Side-chain changes in a minibinder against an Ancylobacter sonchi calcium-binding protein

A phenylalanine one place from the end of the target chain offers a binder both an aromatic ring to lean on and a strand backbone to pair with. The target is a calcium-binding protein from Ancylobacter sonchi, or possibly one domain of it, and the minibinder has 69 residues. Every structure and binding effect here is computed, and none is measured.

Target: GAGGSDSLYGHDGSDRLFGENGNDYMTGGKGTDAYYGGAGYDYAILEQGSGVDYFVDWNVTRDRVVFDSDIFTSIGAVLTAAFQNGTDVVIWDGHDGIVLQNAKLADLTPSNFLFV

Starting binder: MRVFAFRAKVTDGRDIDEAVRRFERALRRDGRGASTFYVEVLTTGLTRAEKRELARQLLRVLEDFERAA

The two are predicted to dock like this:
């Protein structure tokens, strides 16, 4: 998108969502989706049933994940489930979740997550 | 470094508007000067459409607050 804040909603199936500039709100929907936040403070919004998505250009200082509270209810639950898989952090409840690419588990803080 | 935290339970779709108004009032009262905004709303029992609507409204309120600050 252009320089403003964008709301992006993917279709069913595997999608790539590109936020580019501005603070972007990205919801991939069903299937395996990839989020490219770009510049700005970007949100990957995970709904129950979304499967496992990927935040490809994760930036711990700017980007956030919004979890459906039926996936995870708190930062404590997220940090208990999260694990380092090579260069990536995997946050998954057995059904739904997100892979934060090129991330370190130790760098994640409450500022990176919202629960709704 | 100051944390603004908002916690709520919204398990009935009829309560969405009130929860969003509570969040907005709490931000206006206590959100200035915060460097971290933590939101924890339990939505068990809401439909997918209701959860989507609640999330959309809360994030819009937060974005508007952060831009005005």
């Amino acid at each position: 998108g252009a320089g403003g804040s964008d709301s992006l909603y993917g279709h069913d199936g595997s999608d790539r969502l590109f936020g580019e500039n501005g603070n972007d709100y990205m919801t991939g929907g069903k299937g395996t989706d990839a989020y490219y936040g770009g510049a700005g403070y970007d949100y990957a919004i995970l709904e129950q049933g979304s499967g496992v998505d990927y935040f490809v250009d994760w930036n711990v200082t700017r980007d956030r994940v919004v979890f459906d509270s039926d996936i995870f209810t708190s930062i404590g639950a997220v940090l208990t489930a999260a694990f380092q898989n090579g260069t990536d952090v995997v946050i998954w409840d057995g059904h739904d979740g997100i892979v934060l690419q090129n991330a370190k588990l130790a760098d994640l803080t409450p500022s990176n997550f919202l629960f709704v | 470094m100051r944390v603004f935290a908002f916690r709520a339970k919204v398990t009935d779709g009829r309560d969405i508007d009130e929860a969003v108004r509570r969040f907005e009032r709490a931000l206006r009262r206590d959100g200035r000067g915060a460097s971290t905004f933590y939101v924890e709303v339990l939505t068990t029992g809401l439909t997918r459409a209701e959860k989507r609507e609640l999330a959309r409204q809360l994030l819009r309120v937060l974005e508007d607050f952060e831009r005005a600050a």

At the start, the binder's second strand pairs with target F115 through the backbones of V39 and V41. Its second helix covers target Y25, Y43, V66, L114 and V116, with salt bridges to target E47, D68 and D70 near one end and R64 near the other. Each mutant is built on the running best, initially this design, and compared with it. Changes always name binder residues.

V10→A is likely, relative to the running best, detrimental to predicted binding. V10 sits in the first strand and has no lasting contact with the target, yet the mutant cannot be placed reliably. The contacts do not explain this, though a smaller side chain may support the binder's own fold less well.

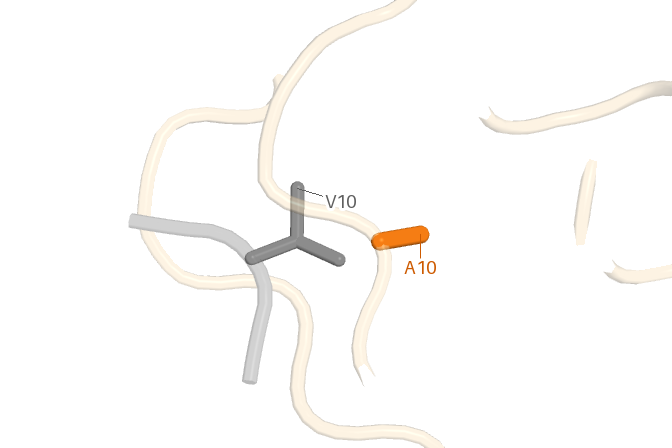
V10→A is shown with the old side chain gray and the new one orange; target residues, blue in close-ups, are too distant to appear. Dashes in these pictures mark polar contacts in a single prediction; some don't hold up in repeat predictions, and the text doesn't count them.

The L42→D + Q57→R form is predicted to grip the target less tightly. L42, in the second strand, rests against target T73, while Q57 in the second helix has no regular partner. No dependable bound arrangement emerges. An aspartate may be unwelcome beside the loop carrying target D70, but the effects of the two changes cannot be separated.

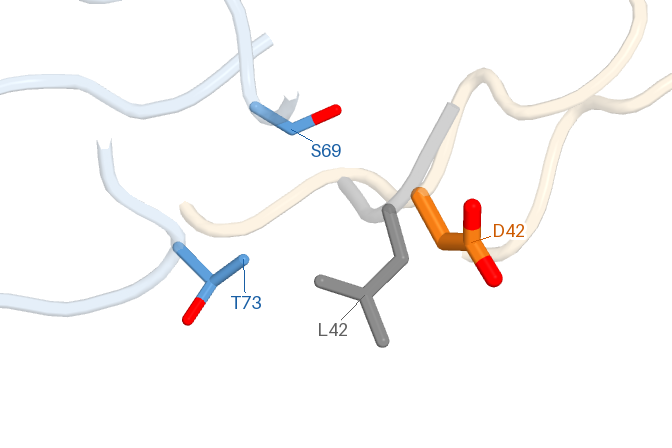
L42→D is shown with target S69 and T73.

Should the binder carry K51→R + L62→F, its affinity is expected to fall sharply. In the second helix, K51 forms salt bridges with target D68 and D70, and L62 only grazes target Y43, R64 and L114. The mutant's placement is uncertain. Arginine keeps the charge, so its broader tip, the rigid phenylalanine ring, or both may fit poorly.

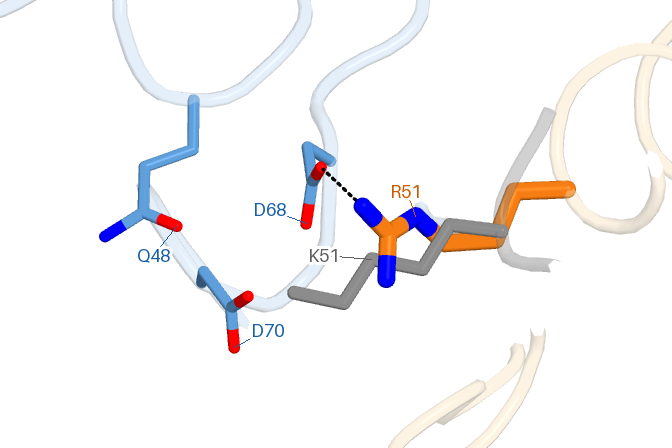
K51→R is shown with target Q48, D68 and D70.

Once K51→L + E66→K is in the sequence, computed affinity is much lower. Leucine cannot replace the salt bridges to target D68 and D70, and lysine puts a positive charge where E66, late in the same helix, pairs with target R64. No reliable complex results, plausibly because charge pairing suffers at both ends of the helix.

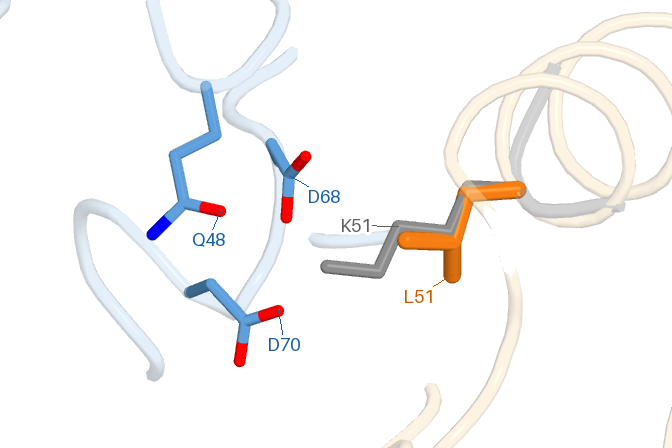
K51→L is overlaid on the earlier design's pose, beside target Q48, D68 and D70.

Y38→Q + T44→L seems to diminish predicted affinity. In the second strand, Y38 lies against target I75 and F115 and hydrogen-bonds to the I75 backbone, whereas glutamine touches only target P110. In the following loop, leucine gives up the hydrogen bond from T44 to target D70. Binder F37 gains a backbone bond to target S111 and binder E40 reaches target F115, while binder T36 leaves S111. These gains apparently fall short of the losses.

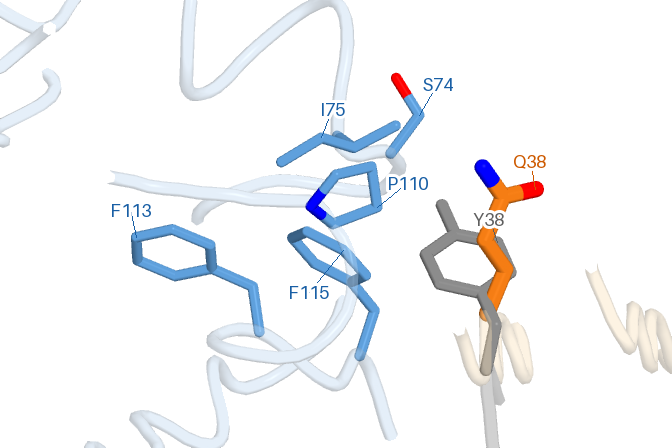
Y38→Q is shown with target S74, I75, P110, F113 and F115.

V39→P + L42→F is likely very detrimental to modelled binding. V39 touches target L114 and pairs with the backbone of target F115, and L42 touches target T73. The mutant finds no convincing position. Proline lacks an amide hydrogen and fits strands poorly, so broken pairing is a reasonable suspect, although the phenylalanine may contribute.

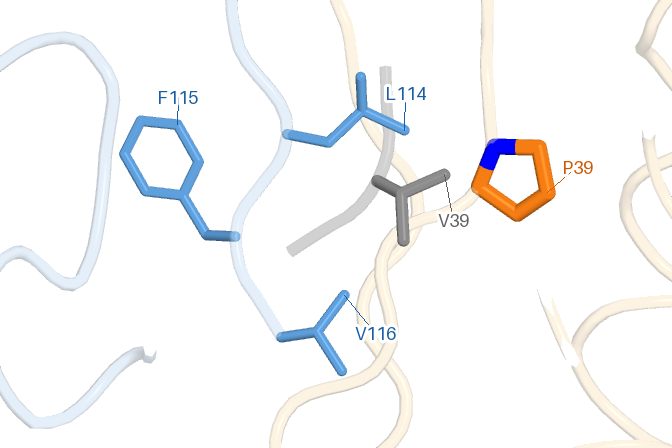
V39→P is overlaid on the earlier design's pose, beside target L114, F115 and V116.

The V39→A + L58→I form is expected to hold the target less tightly. Alanine keeps the backbone bond to target F115 but no longer reaches target L114. In the second helix, isoleucine loses the leucine's contact with target V116 and merely brushes L114. Binder V41 picks up V116, but thinner nonpolar cover over this target strand probably costs more. The starting design remains the running best.

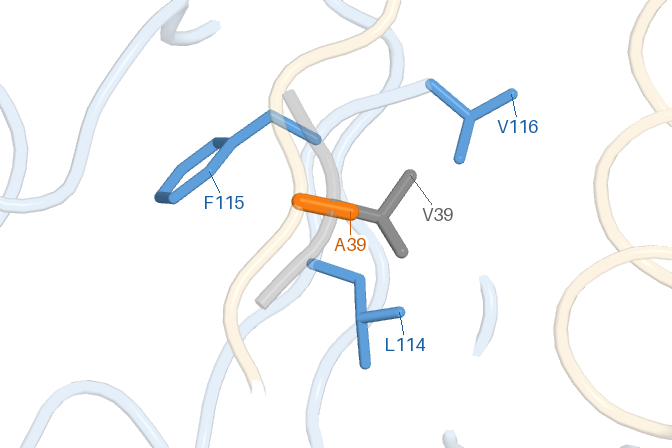
V39→A is shown with target L114, F115 and V116.

Should the binder carry T36→Y + L62→M, its predicted affinity rises. In the second strand, T36 touches only target S111, while tyrosine spreads across target T109, P110 and S111. Methionine, like the leucine before it, only skims the target. Binder F37 gains a backbone bond to S111, and binder E63 now leans on and hydrogen-bonds to target Y43. In exchange, binder T43 loses its backbone bond to target S69, and binder L58 and L59 leave target V116 and V66, respectively. Aromatic rings often sit well on proline, which may help here, but neither change is tested alone. Both are carried forward.

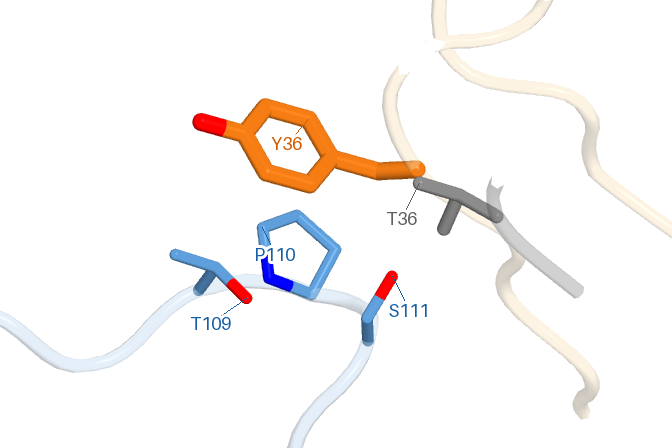
T36→Y is shown with target T109, P110 and S111.

Once F37→L + R56→I is in the sequence, modelled affinity is higher. Strand position 37 keeps its bond to target S111, which needs only the backbone. In the second helix, R56 touches target Y25, and isoleucine adds target I45. A compact nonpolar side chain plausibly suits this patch better than a long charged one, though the leucine may also matter. Both join the running best.

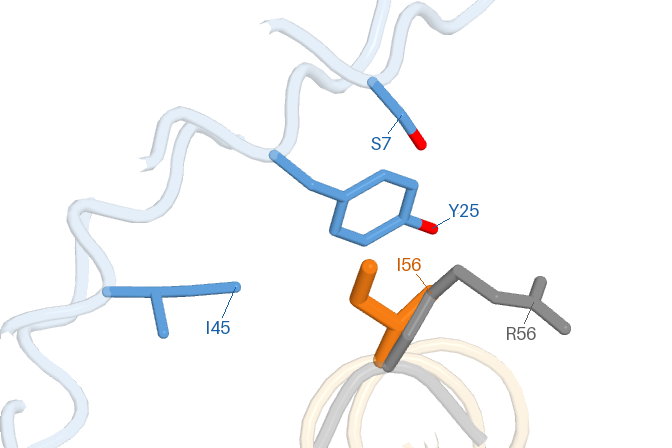
R56→I is shown with target S7, Y25 and I45.

F23→T + V39→I seems to enhance computed affinity. Position 23, in the first helix, has no stable target contact before or after. I39 keeps the valine's contact with target L114 and its backbone bond to target F115. Elsewhere, binder V3 meets target P110 and binder L58 settles against L114. The extra carbon at 39 may fill the interface better, or the smaller residue at 23 may let the fold adjust. Both are kept.

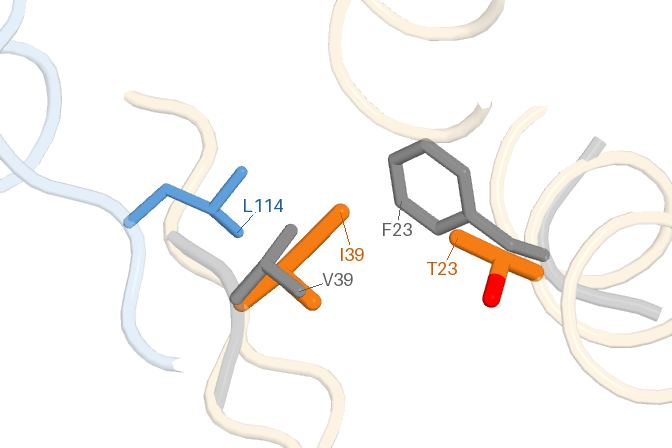
V39→I and F23→T are shown with target L114.

R52→A + E66→L is predicted to be strongly detrimental relative to the running best. In the second helix, R52 lies on target T27 and forms a salt bridge with target E47, while E66 pairs with target R64. Neither replacement carries a charge, and the complex becomes poorly defined. Losing these pairings is a likely cause, though their shares are unknown.

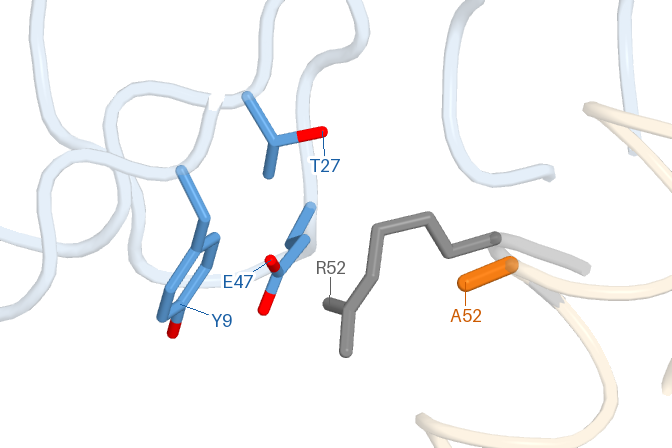
R52→A is shown with target Y9, T27 and E47.

The R48→T + L59→I form is modelled as gripping the target less tightly. Early in the second helix, threonine still touches target E47 but loses the arginine's hydrogen bond to the backbone of target Q48. Further along, isoleucine retains target Y25, Y43 and L114 but misses V66. Binder I56 also slips off target I45, while binder L42 gains target T73. Shorter reach at 48 and different branching at 59 may each loosen the fit.

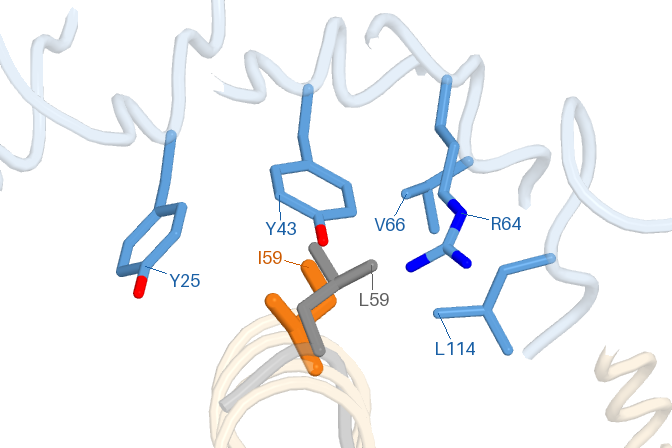
L59→I is shown with target Y25, Y43, R64, V66 and L114.

Should the binder carry R25→E, its affinity is expected to hold about steady. Neither side chain at this first-helix position engages the target, which probably explains why the charge can be reversed. The running best keeps its arginine.

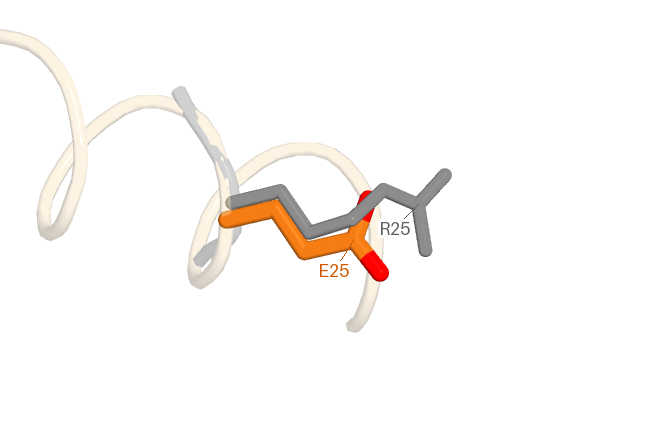
R25→E is shown, with no target residue near enough to draw.

Once M1→Q is in the sequence, predicted affinity is higher. Neither residue at the binder's N terminus makes a persistent target contact. Binder T43 regains its backbone bond to target S69, but the contacts do not reveal how this change would cause that. The effect is presumably indirect, and Q1 is carried forward.

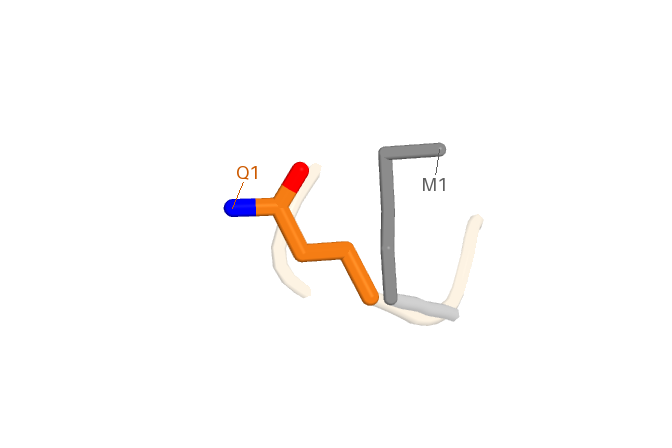
M1→Q is shown, with no target residue in range.

E63→I seems to diminish modelled affinity greatly. From the second helix, E63 lies against target N23, Y25 and Y43 and hydrogen-bonds to both tyrosines. Isoleucine keeps only a nonpolar contact with Y43. Binder T43 also loses its backbone bond to target S69, and binder M62 leaves target R64. This change stands alone, and it suggests that the tyrosine hydroxyls need a polar partner, even though their rings welcome nonpolar neighbors.

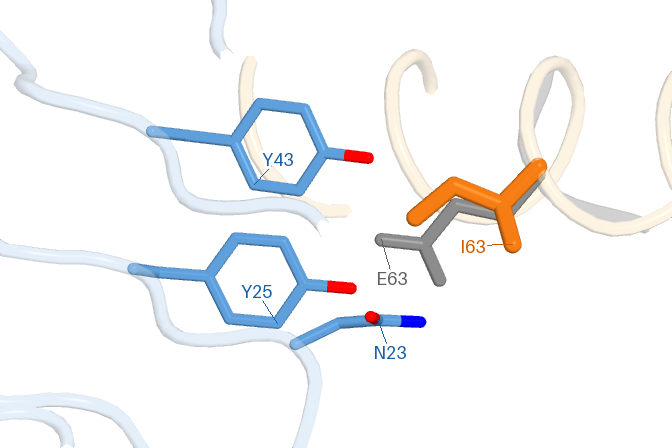
E63→I is shown with target N23, Y25 and Y43.

L37→E + M62→Q is likely highly detrimental to computed binding. L37 bonds to target S111 through its backbone and M62 rests on target R64, but the mutant has no trustworthy placement. Glutamate could in principle make the same backbone bond, so the contacts explain little. Making both side chains polar may disturb packing within the binder.

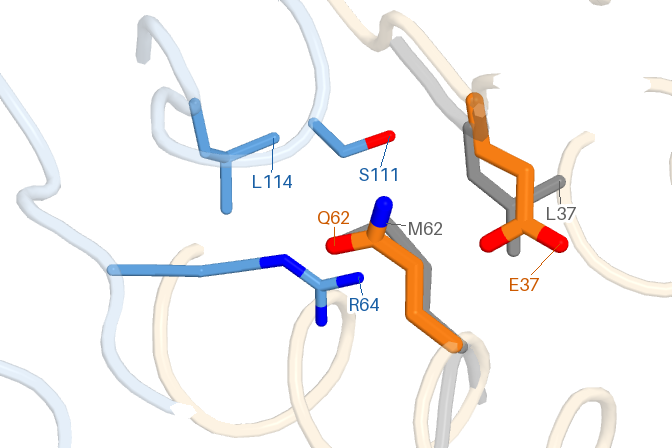
M62→Q and L37→E are shown with target R64, S111 and L114.

The L37→R + E63→I form is predicted to grip the target far less tightly. Isoleucine again cannot hydrogen-bond to target Y25 and Y43, and a charge now occupies the strand position that bonds to target S111. No clear binding arrangement appears. Since E63→I is very costly alone, this says little about the arginine.

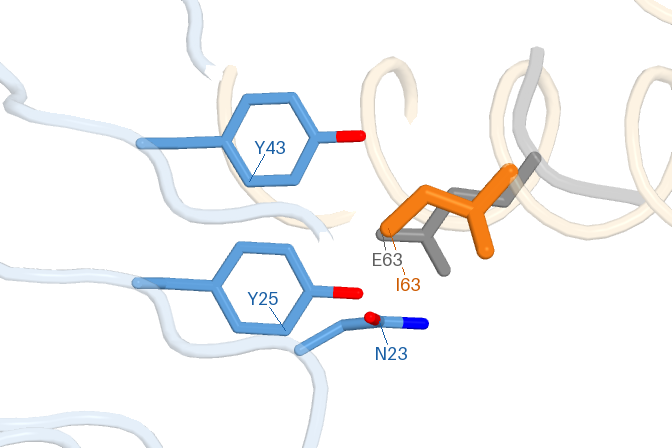
E63→I is shown among target N23, Y25 and Y43.

Should the binder carry R60→L, its computed affinity stays about the same. R60, in the second helix, lightly brushes target S7 and Y25, and leucine brushes only Y25. Binder L42 gains contact with target S69 and T73, while binder T43 loses a hydrogen bond to S69. Position 60 appears peripheral, and the change is not kept.

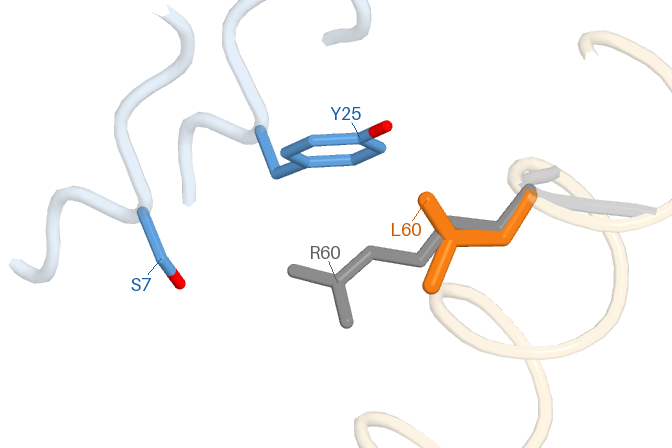
R60→L is shown with target S7 and Y25.

Once E40→H + L58→A is in the sequence, expected affinity is much lower. E40 lies against target S74 and F115 from the pairing strand, and L58 covers target L114 from the helix. The mutant cannot be positioned with any certainty. Alanine may leave a gap, histidine may fit poorly, or both.

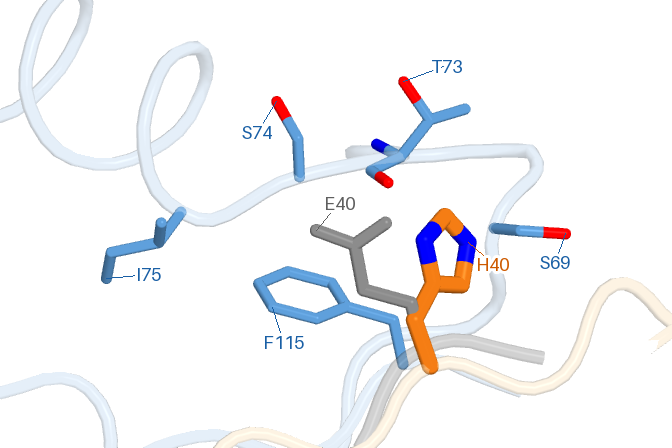
E40→H is shown with target S69, T73, S74, I75 and F115.

The best design overall carries M1→Q + F23→T + T36→Y + F37→L + V39→I + R56→I + L62→M. It is predicted to bind far better than the start, with a well-defined modelled interface.

Final binder: QRVFAFRAKVTDGRDIDEAVRRTERALRRDGRGASYLYIEVLTTGLTRAEKRELAIQLLRVMEDFERAA

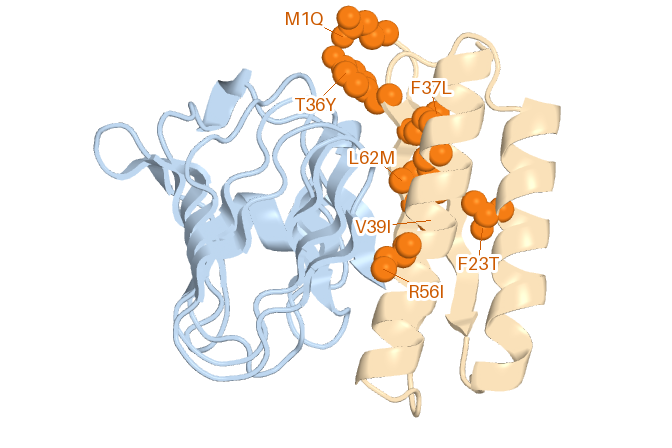
The whole final complex is shown with the target pale blue, the binder pale orange and the side chains that differ from the start as orange spheres.

The predictions favor a binder that pairs a strand with target F115 through positions 39 and 41, supported by hydrogen bonds from binder 37 to target S111 and from binder T43 to target S69 and V116. Along this strand they favor tyrosine at 36 over target P110, tyrosine at 38 against target I75 and F115, and isoleucine at 39 on target L114. On the binder's helix they favor a nonpolar middle, with L54 and A55 on target V116, I56 on target Y25 and I45, L58 on target L114, and L59 among target Y25, Y43, V66 and L114.

Around that middle, they favor matched polar groups: binder R48, K51 and R52 facing target E47, D68 and D70, binder E66 facing target R64, and, on the most direct evidence, binder E63 bonding to target Y25 and Y43. They argue against isoleucine at binder position 63 and alanine at 10. From paired changes, where blame is shared, they also discourage proline in the pairing strand, smaller side chains at 39 and 58, charge at 37, and loss of the salt bridges.